Researcher: The target is a DUF2442 domain-containing protein from Bacteroidales: MALFLYITKTDYLGGLSVKLTFNDGVERTLDFSSFFKKNSHPQYNKYAAPALFKKFKIEGSNIVLGKNWDLMFPVEQLHTGVLL

The starting binder is an antibody Fv: VH: DVQLQESGPSLVKPSQTLSLTCSVTGDPDTEDVWSWIRKFPGNRLEYMGFVDDDDETEYNPSLKSRISITRDTSKNQYYLDLNSVTTEDTATYYCANLGRGYWGQGTLVTVSA VL: DIVLTQSPATLSVTPGNSVSLSCRASQSMNSWLHWYQQKSHESPRLLIKYADVPESGIPSRFSGSGSGTDFTLSINSVETEDFGMYFCQQGKEDFYTFGGGTKLEIK

Backbone model:
Amino acid sequence: MALFLYITKTDYLGGLSVKLTFNDGVERTLDFSSFFKKNSHPQYNKYAAPALFKKFKIEGSNIVLGKNWDLMFPVEQLHTGVLL
Amino acid sequence: DVQLQESGPSLVKPSQTLSLTCSVTGDPDTEDVWSWIRKFPGNRLEYMGFVDDDDETEYNPSLKSRISITRDTSKNQYYLDLNSVTTEDTATYYCANLGRGYWGQGTLVTVSA
Amino acid sequence: DIVLTQSPATLSVTPGNSVSLSCRASQSMNSWLHWYQQKSHESPRLLIKYADVPESGIPSRFSGSGSGTDFTLSINSVETEDFGMYFCQQGKEDFYTFGGGTKLEIK
Repeated sequence: MALFLYITKTDYLGGLSVKLTFNDGVERTLDFSSFFKKNSHPQYNKYAAPALFKKFKIEGSNIVLGKNWDLMFPVEQLHTGVLL
Repeated sequence: DVQLQESGPSLVKPSQTLSLTCSVTGDPDTEDVWSWIRKFPGNRLEYMGFVDDDDETEYNPSLKSRISITRDTSKNQYYLDLNSVTTEDTATYYCANLGRGYWGQGTLVTVSA
Repeated sequence: DIVLTQSPATLSVTPGNSVSLSCRASQSMNSWLHWYQQKSHESPRLLIKYADVPESGIPSRFSGSGSGTDFTLSINSVETEDFGMYFCQQGKEDFYTFGGGTKLEIK
């Protein structure tokens, strides 16, 4: 059986933290500062501002930042708990 | 290479409205947060508030109904209006994009009779 | 609102000596605390982001530590160009706040 992964619940915790619950029952609390520490780039840095970060969207269970999808975190990556 | 430049009067009388303009040049992003910060003569910094790309604002509670931050995207300009100023509003005013690390050079505004 | 309390307000030091500056937050910040330097007649400059990550181009004598509510900026072997104001800034809420600052001056 092919099991595809998807998010069942999303909780914004303030700052750069998001709690995700997946269809397999896994829960992840992700601090996106781990990504911004490693990926300093003018196109991405603005999303480290909480006023922009909190506007993230869930699209196909991916986390998306920006109206043009400037920054996207695939559901598979989110499920690992490690942001690359 | 984004550059920010504050402009406006350097002297304002008490009870008047302080109005400043932040001009952004280079490759300004349409999705962003633009802030105003001021530094008082005692070197204390105060975050005044921001406006974002949806025209949503958030203001320092101490400035409440006296402050307005607006933008004109056709000119790449951001505006600060501070009503009913007193001598306690004497400060160097900065516009900034803190997420991208850009600050203007600052403009000193003195409030004096 | 998150209140940041910096101490000491003024720190006098002879060049070559090391110093530590304190910032205490009124609520837990995880590591979302940043440090700025502001020299006379200059705009603020980001030194340390996320409590302990130096910004690109910052001298190695600057370092940060702490998490939660207690944070420290350390300057190893202070140089004459380091004198000025140092501010901590909370990055947890979308409405930022700054600490009251520490003035670093020559002894």

Where do they meet?

Modeller: On a lysine-rich surface of the target. Helices supply S33, F36, K37, K46, P50, A51, L52, K54 and K55, strands supply G14, S17 and D31, and loops supply G15, L16 and K67.

Heavy-chain D29 forms a salt bridge with target K46, while heavy-chain D52, D53 and D54 pair with target K55, the latter two also reaching K67. Light-chain W32 covers target G14 to S17 and hydrogen-bonds to target D31, and light-chain Y50 lies beside it. Numbering runs sequentially along each chain.

None of these binders has been made or assayed, so every structure and outcome is a prediction. Each step is compared with the template, the best design so far.

Researcher: What does heavy-chain D32G do?

Modeller: It is predicted to be harmless. The aspartate rests against target K46, whereas glycine only grazes K46 and L52. Nearby heavy-chain E31 trades its hydrogen bonds to target K46 and K67 for a salt bridge with K46, which may compensate. With no gain, the template stays.

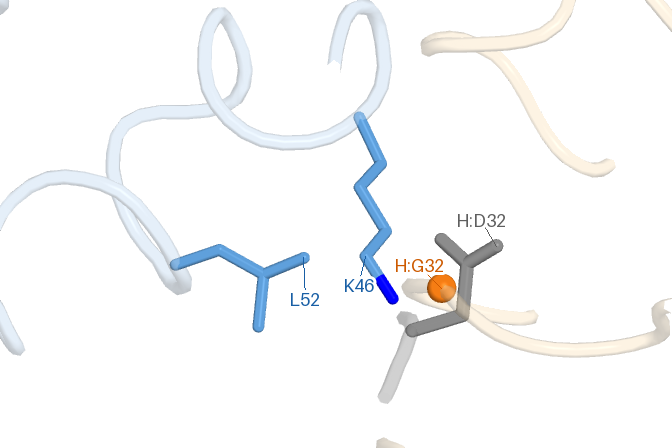
Heavy-chain D32G near target K46 and L52, with the old side chain gray, the new one orange and target residues blue. Each close-up shows one of several predicted models, with close polar atoms joined by dashes; the text follows the consensus of the predictions, so the two can differ.

Researcher: And light-chain Y50G, in CDR-L2?

Modeller: Predicted affinity holds about level. The tyrosine lies against target L16, S33, F36 and K37, while glycine offers a backbone hydrogen bond to K37. Light-chain W32 shifts from target G14, G15 and S17 toward S33, F36 and K37, perhaps standing in for the missing ring. The template keeps tyrosine.

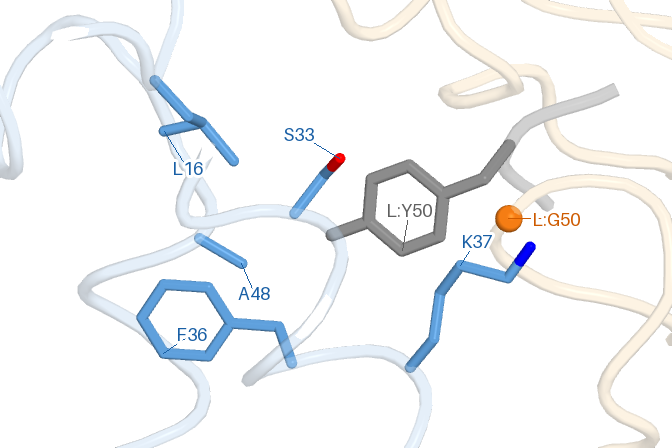
Light-chain Y50G with target L16, S33, F36, K37 and A48.

Researcher: What about proline there, light-chain Y50P?

Modeller: The modelled interaction gets weaker. Of the tyrosine's partners, proline keeps only target K37. Light-chain W32 shifts again, but without picking up target F36 or K37, and light-chain N30 gains a hydrogen bond to target D31. Proline's rigid backbone may prevent the adjustment that glycine allows.

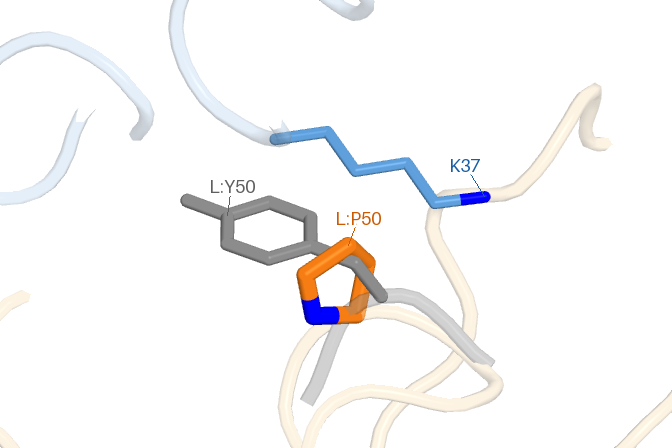
Light-chain Y50P by target K37, with the old binder laid onto the new pose.

Researcher: How does heavy-chain D54F + light-chain K92N fare?

Modeller: Predicted affinity falls sharply, and no reliable binding arrangement emerges. In the template, heavy-chain D54 pairs with target K55 and K67, and light-chain K92 makes a backbone-to-backbone hydrogen bond with target G15. Phenylalanine cannot form salt bridges, a plausible cost, but either substitution could contribute.

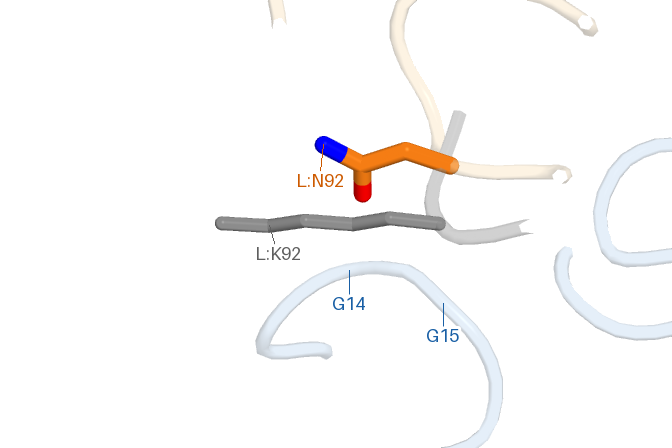
Light-chain K92N with target G14 and G15.

Researcher: Take heavy-chain D53A + light-chain N30F.

Modeller: Together they are predicted to weaken binding. Alanine gives up the aspartate's salt bridges to target K55 and K67. The asparagine only brushes target S17, and phenylalanine finds no lasting partner. Heavy-chain E31 also loses contacts with target K46 and G66. The lost charge may matter, though this step does not isolate it.

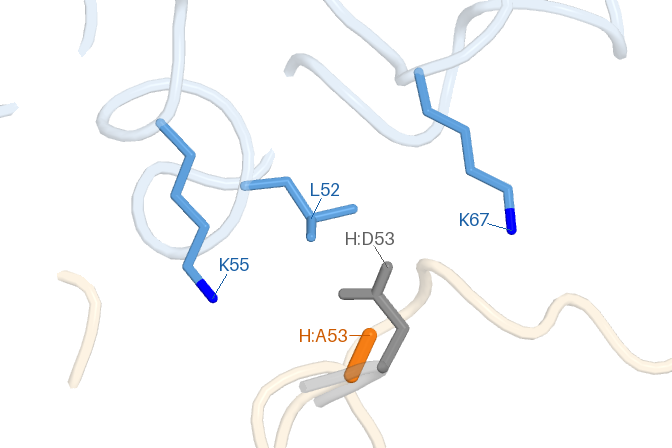
Heavy-chain D53A with target L52, K55 and K67.

Researcher: What happens with light-chain Y50D?

Modeller: It is predicted to be harmful. Aspartate touches target K37 without forming a salt bridge, and the ring's contacts with L16, S33 and F36 go. Unlike with glycine, light-chain W32 does not fill in. A charge is probably a poor match for this partly hydrophobic patch.

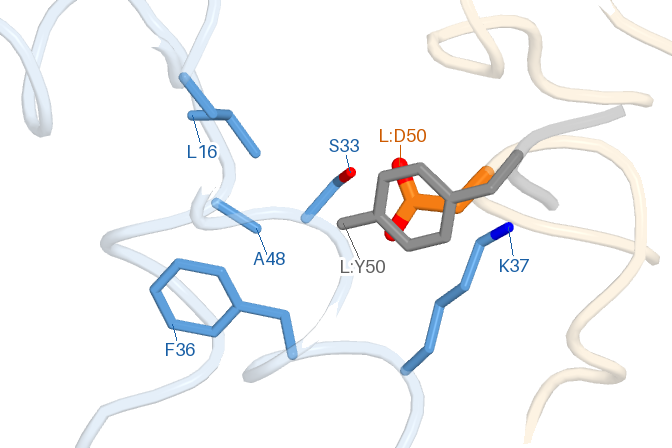
Light-chain Y50D with target L16, S33, F36, K37 and A48.

Researcher: And the nearby light-chain V53I?

Modeller: Predicted affinity falls. Isoleucine leans on target K37 just as valine does, and light-chain S31 and W32 even gain hydrogen bonds to target K37 and S33, respectively. The contacts do not explain the loss, although the extra bulk may fit poorly.

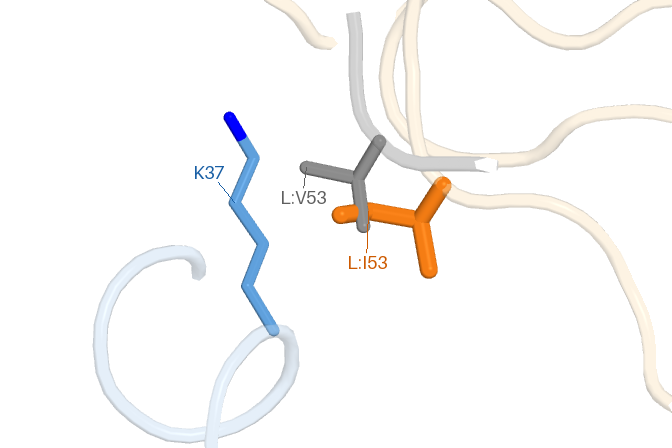
Light-chain V53I beside target K37.

Researcher: What comes of heavy-chain D54Q + light-chain Y50N?

Modeller: The modelled interaction gets much weaker, and the complex cannot be placed with confidence. Glutamine is polar but lacks the charge that pairs with target K55 and K67, and asparagine lacks the ring that covers target L16 and F36. Disturbing both chains' contacts at once may be too much.

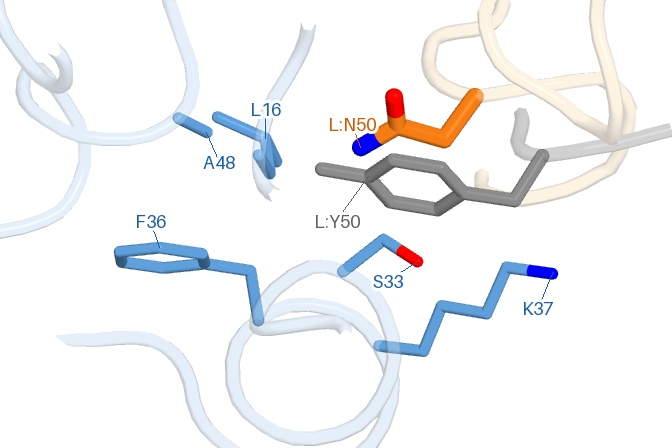
Light-chain Y50N with target L16, S33, F36, K37 and A48.

Researcher: What about heavy-chain G99E, in CDR-H3?

Modeller: Predicted affinity rises. Glycine hardly reaches target N45 and K46, whereas glutamate settles against target A48 and A49. It forms no salt bridge, so the benefit seems to come from filling unused space, perhaps helped by a negative charge near so many lysines. This design becomes the template.

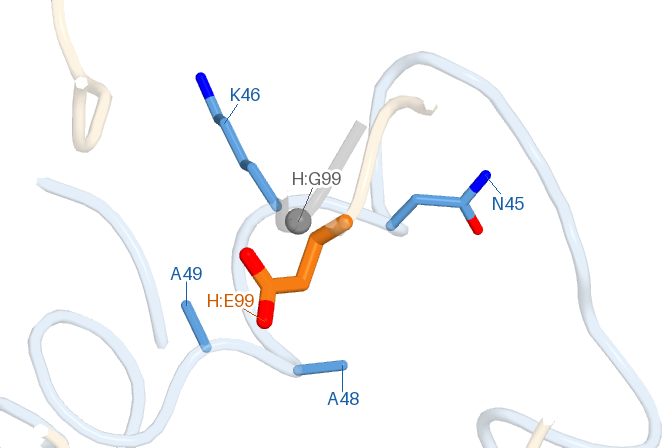
Heavy-chain G99E with target N45, K46, A48 and A49.

Researcher: On that template, how does heavy-chain D32S + light-chain S31Y do?

Modeller: The pair is predicted to weaken binding greatly. The new heavy-chain serine leaves target K46 and only skims L52. Tyrosine does rest on target K37, which the light-chain serine merely approaches. However, heavy-chain D53 loses its salt bridge to target K67, heavy-chain E99 leaves target A48, and heavy-chain R100 leaves target K46. The heavy chain seems to sit less well, and either substitution could be responsible.

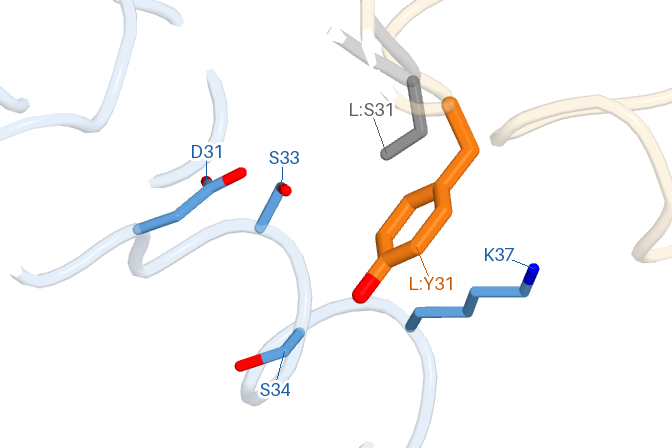
Light-chain S31Y with target D31, S33, S34 and K37.

Researcher: And light-chain K92Y by itself?

Modeller: The modelled interaction gets weaker. The backbone hydrogen bond to target G15 disappears, and tyrosine makes only glancing contact with G15 and P50. Light-chain W32 also slips off target G15, and heavy-chain R100 off target K46. A side chain can apparently matter through how it positions the backbone.

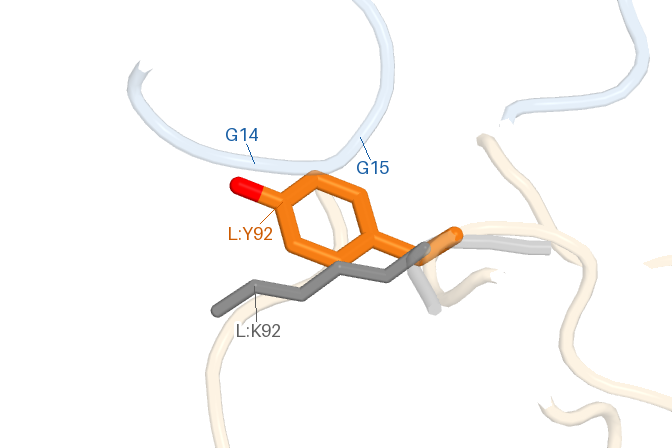
Light-chain K92Y with target G14 and G15.

Researcher: What does heavy-chain D32T + light-chain K92R give?

Modeller: A fall in predicted affinity. Arginine keeps the positive charge yet still loses the hydrogen bond to target G15. Threonine only grazes target K46, where aspartate rests firmly, and heavy-chain E31 loses contacts with target Y47, G66 and K67. The light-chain loss echoes K92Y, but the two effects cannot be separated.

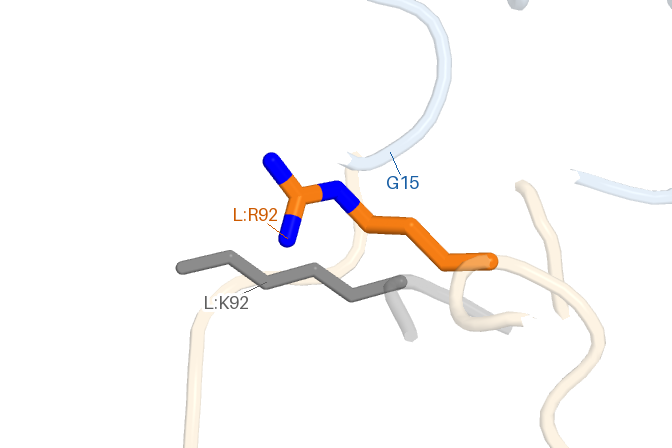
Light-chain K92R near target G15.

Researcher: Consider heavy-chain F50Y + heavy-chain E56L.

Modeller: Predicted affinity drops steeply. Tyrosine keeps phenylalanine's contact with target A51 and adds a hydrogen bond to K54. Leucine has no steady partner, and replaces an acid lying at the edge of target K55. Heavy-chain D32 and R100 come off target K46, and heavy-chain E99 moves from target A48 to K46. The added hydrogen bond seems too little to offset the lost charge or the rearrangement.

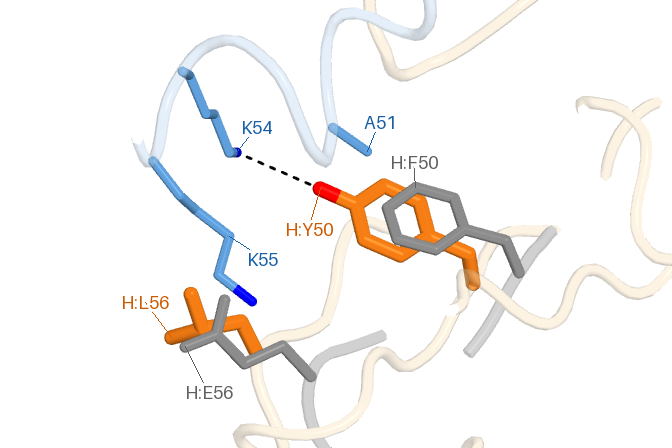
Heavy-chain F50Y + E56L with target A51, K54 and K55.

Researcher: How about heavy-chain D54L + light-chain K49R?

Modeller: This is predicted to be harmful. Leucine makes no stable contact where aspartate bridges target K55 and K67, and heavy-chain D53 loses K67 too. In the light-chain framework, the lysine's hydrogen bond to target S40 gives way to one from arginine to the backbone of target F36. The missing salt bridges are a likely cause, though not an isolated one.

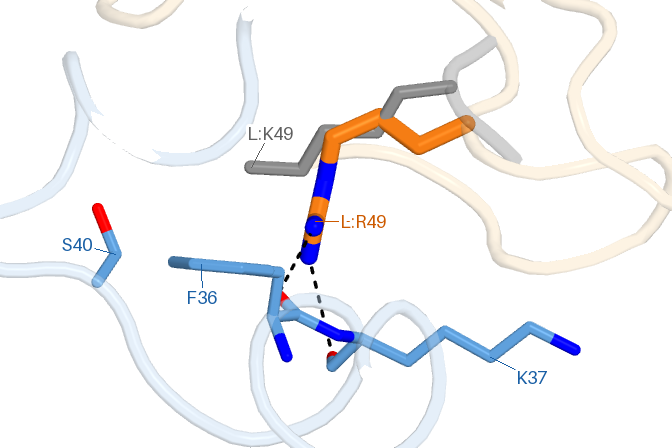
Light-chain K49R with target F36, K37 and S40.

Researcher: And heavy-chain D54Y + light-chain Y50D?

Modeller: The modelled interaction gets far weaker, leaving no trustworthy structure to inspect. The pair removes the acid facing target K55 and K67 and the ring against target S33, F36 and K37. Light-chain Y50D alone is predicted to cost less on the earlier template, which suggests that heavy-chain D54Y adds to the damage.

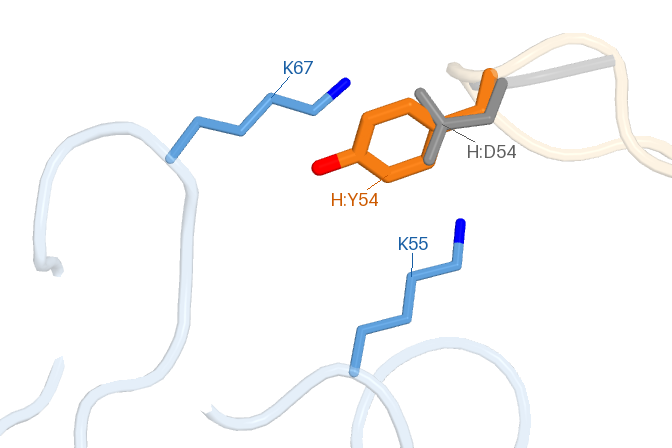
Heavy-chain D54Y by target K55 and K67, with the variant laid onto the earlier design's pose.

Researcher: What does light-chain N30F do alone?

Modeller: It is predicted to weaken binding. Asparagine sits at the fringe of target S17 and D31, and phenylalanine engages neither steadily. Heavy-chain E31 also loses a hydrogen bond to target Y47. An unpartnered hydrophobic ring probably suits this polar edge badly, so the earlier loss with heavy-chain D53A cannot simply be assigned to the alanine.

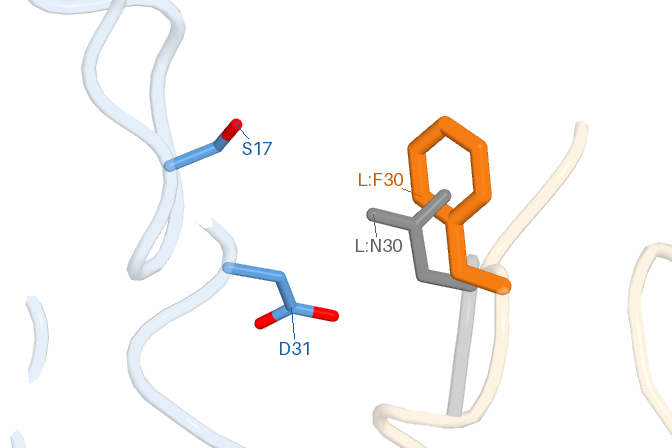
Light-chain N30F with target S17 and D31.

Researcher: What about heavy-chain D32E + light-chain S31G?

Modeller: Predicted affinity falls a long way. Glutamate keeps the charge but has only a faint contact with target K46, and glycine loses serine's slight touch on target D31, S33 and K37. Heavy-chain D53 loses its salt bridge to target K67, and heavy-chain E99 leaves target A48. Modest substitutions seem to shift the wider fit, with neither singled out.

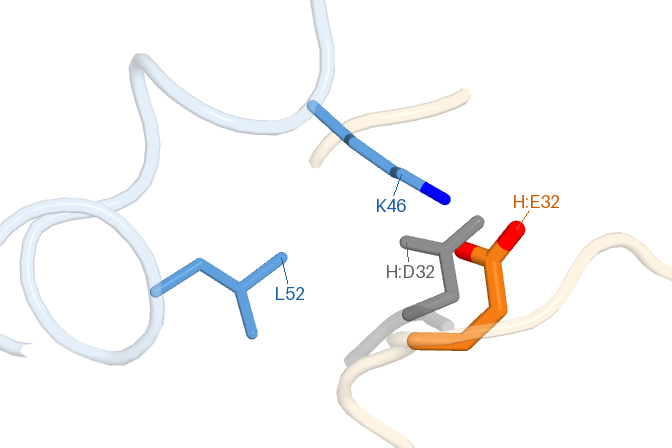
Heavy-chain D32E with target K46 and L52.

Researcher: And heavy-chain E31D + light-chain V53A?

Modeller: The pair is predicted to strengthen binding. The shorter heavy-chain acid keeps the backbone hydrogen bond to target K46. It gives up contacts with target Y47, G66 and K67, but also no longer lies close to the like charge of target D70. Alanine still touches target K37, and light-chain Y50 regains target L16. Less repulsion, less crowding or both may explain the gain. Both substitutions enter the template.

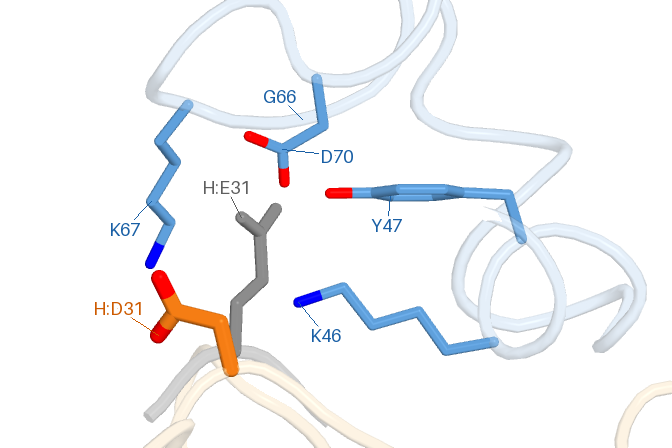
Heavy-chain E31D with target K46, Y47, G66, K67 and D70.

Researcher: Which design is best overall?

Modeller: The one carrying heavy-chain E31D + heavy-chain G99E + light-chain V53A. Its predicted affinity is far above the start's, and its interface is modelled with confidence.

Its sequence is: VH: DVQLQESGPSLVKPSQTLSLTCSVTGDPDTDDVWSWIRKFPGNRLEYMGFVDDDDETEYNPSLKSRISITRDTSKNQYYLDLNSVTTEDTATYYCANLERGYWGQGTLVTVSA VL: DIVLTQSPATLSVTPGNSVSLSCRASQSMNSWLHWYQQKSHESPRLLIKYADAPESGIPSRFSGSGSGTDFTLSINSVETEDFGMYFCQQGKEDFYTFGGGTKLEIK

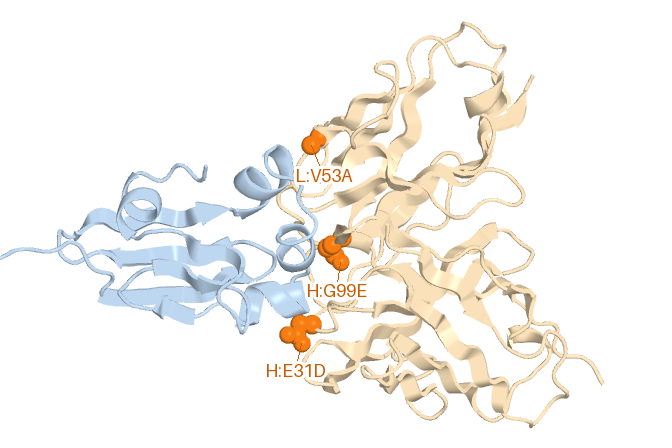
The whole final complex, with the target pale blue, the binder pale orange and side chains that differ from the start as orange spheres.

Researcher: So what does this target want from a binder?

Modeller: The predictions favor acids facing its lysines: heavy-chain D29 at K46, heavy-chain D52, D53 and D54 around K55 and K67, light-chain D52 at K37, and light-chain D94 at K54. Every design replacing heavy-chain D54 fares worse, though each has a second substitution.

They also favor close packing, with light-chain W32 over target G14 to S17, heavy-chain F50 on target A51, light-chain Y96 on target P50, and glutamate at heavy-chain 99 against target A48 and A49. Light-chain 50 accepts tyrosine or glycine, and lysine at light-chain 92 best preserves the backbone bond to target G15. Shorter side chains at heavy-chain 31 and light-chain 53 are favored as a pair.

They argue against proline or aspartate at light-chain 50, isoleucine at light-chain 53, phenylalanine at light-chain 30 and tyrosine at light-chain 92. An added hydrogen bond is no assurance of stronger predicted binding, and an acid seems best placed near the target's lysines but clear of its D70.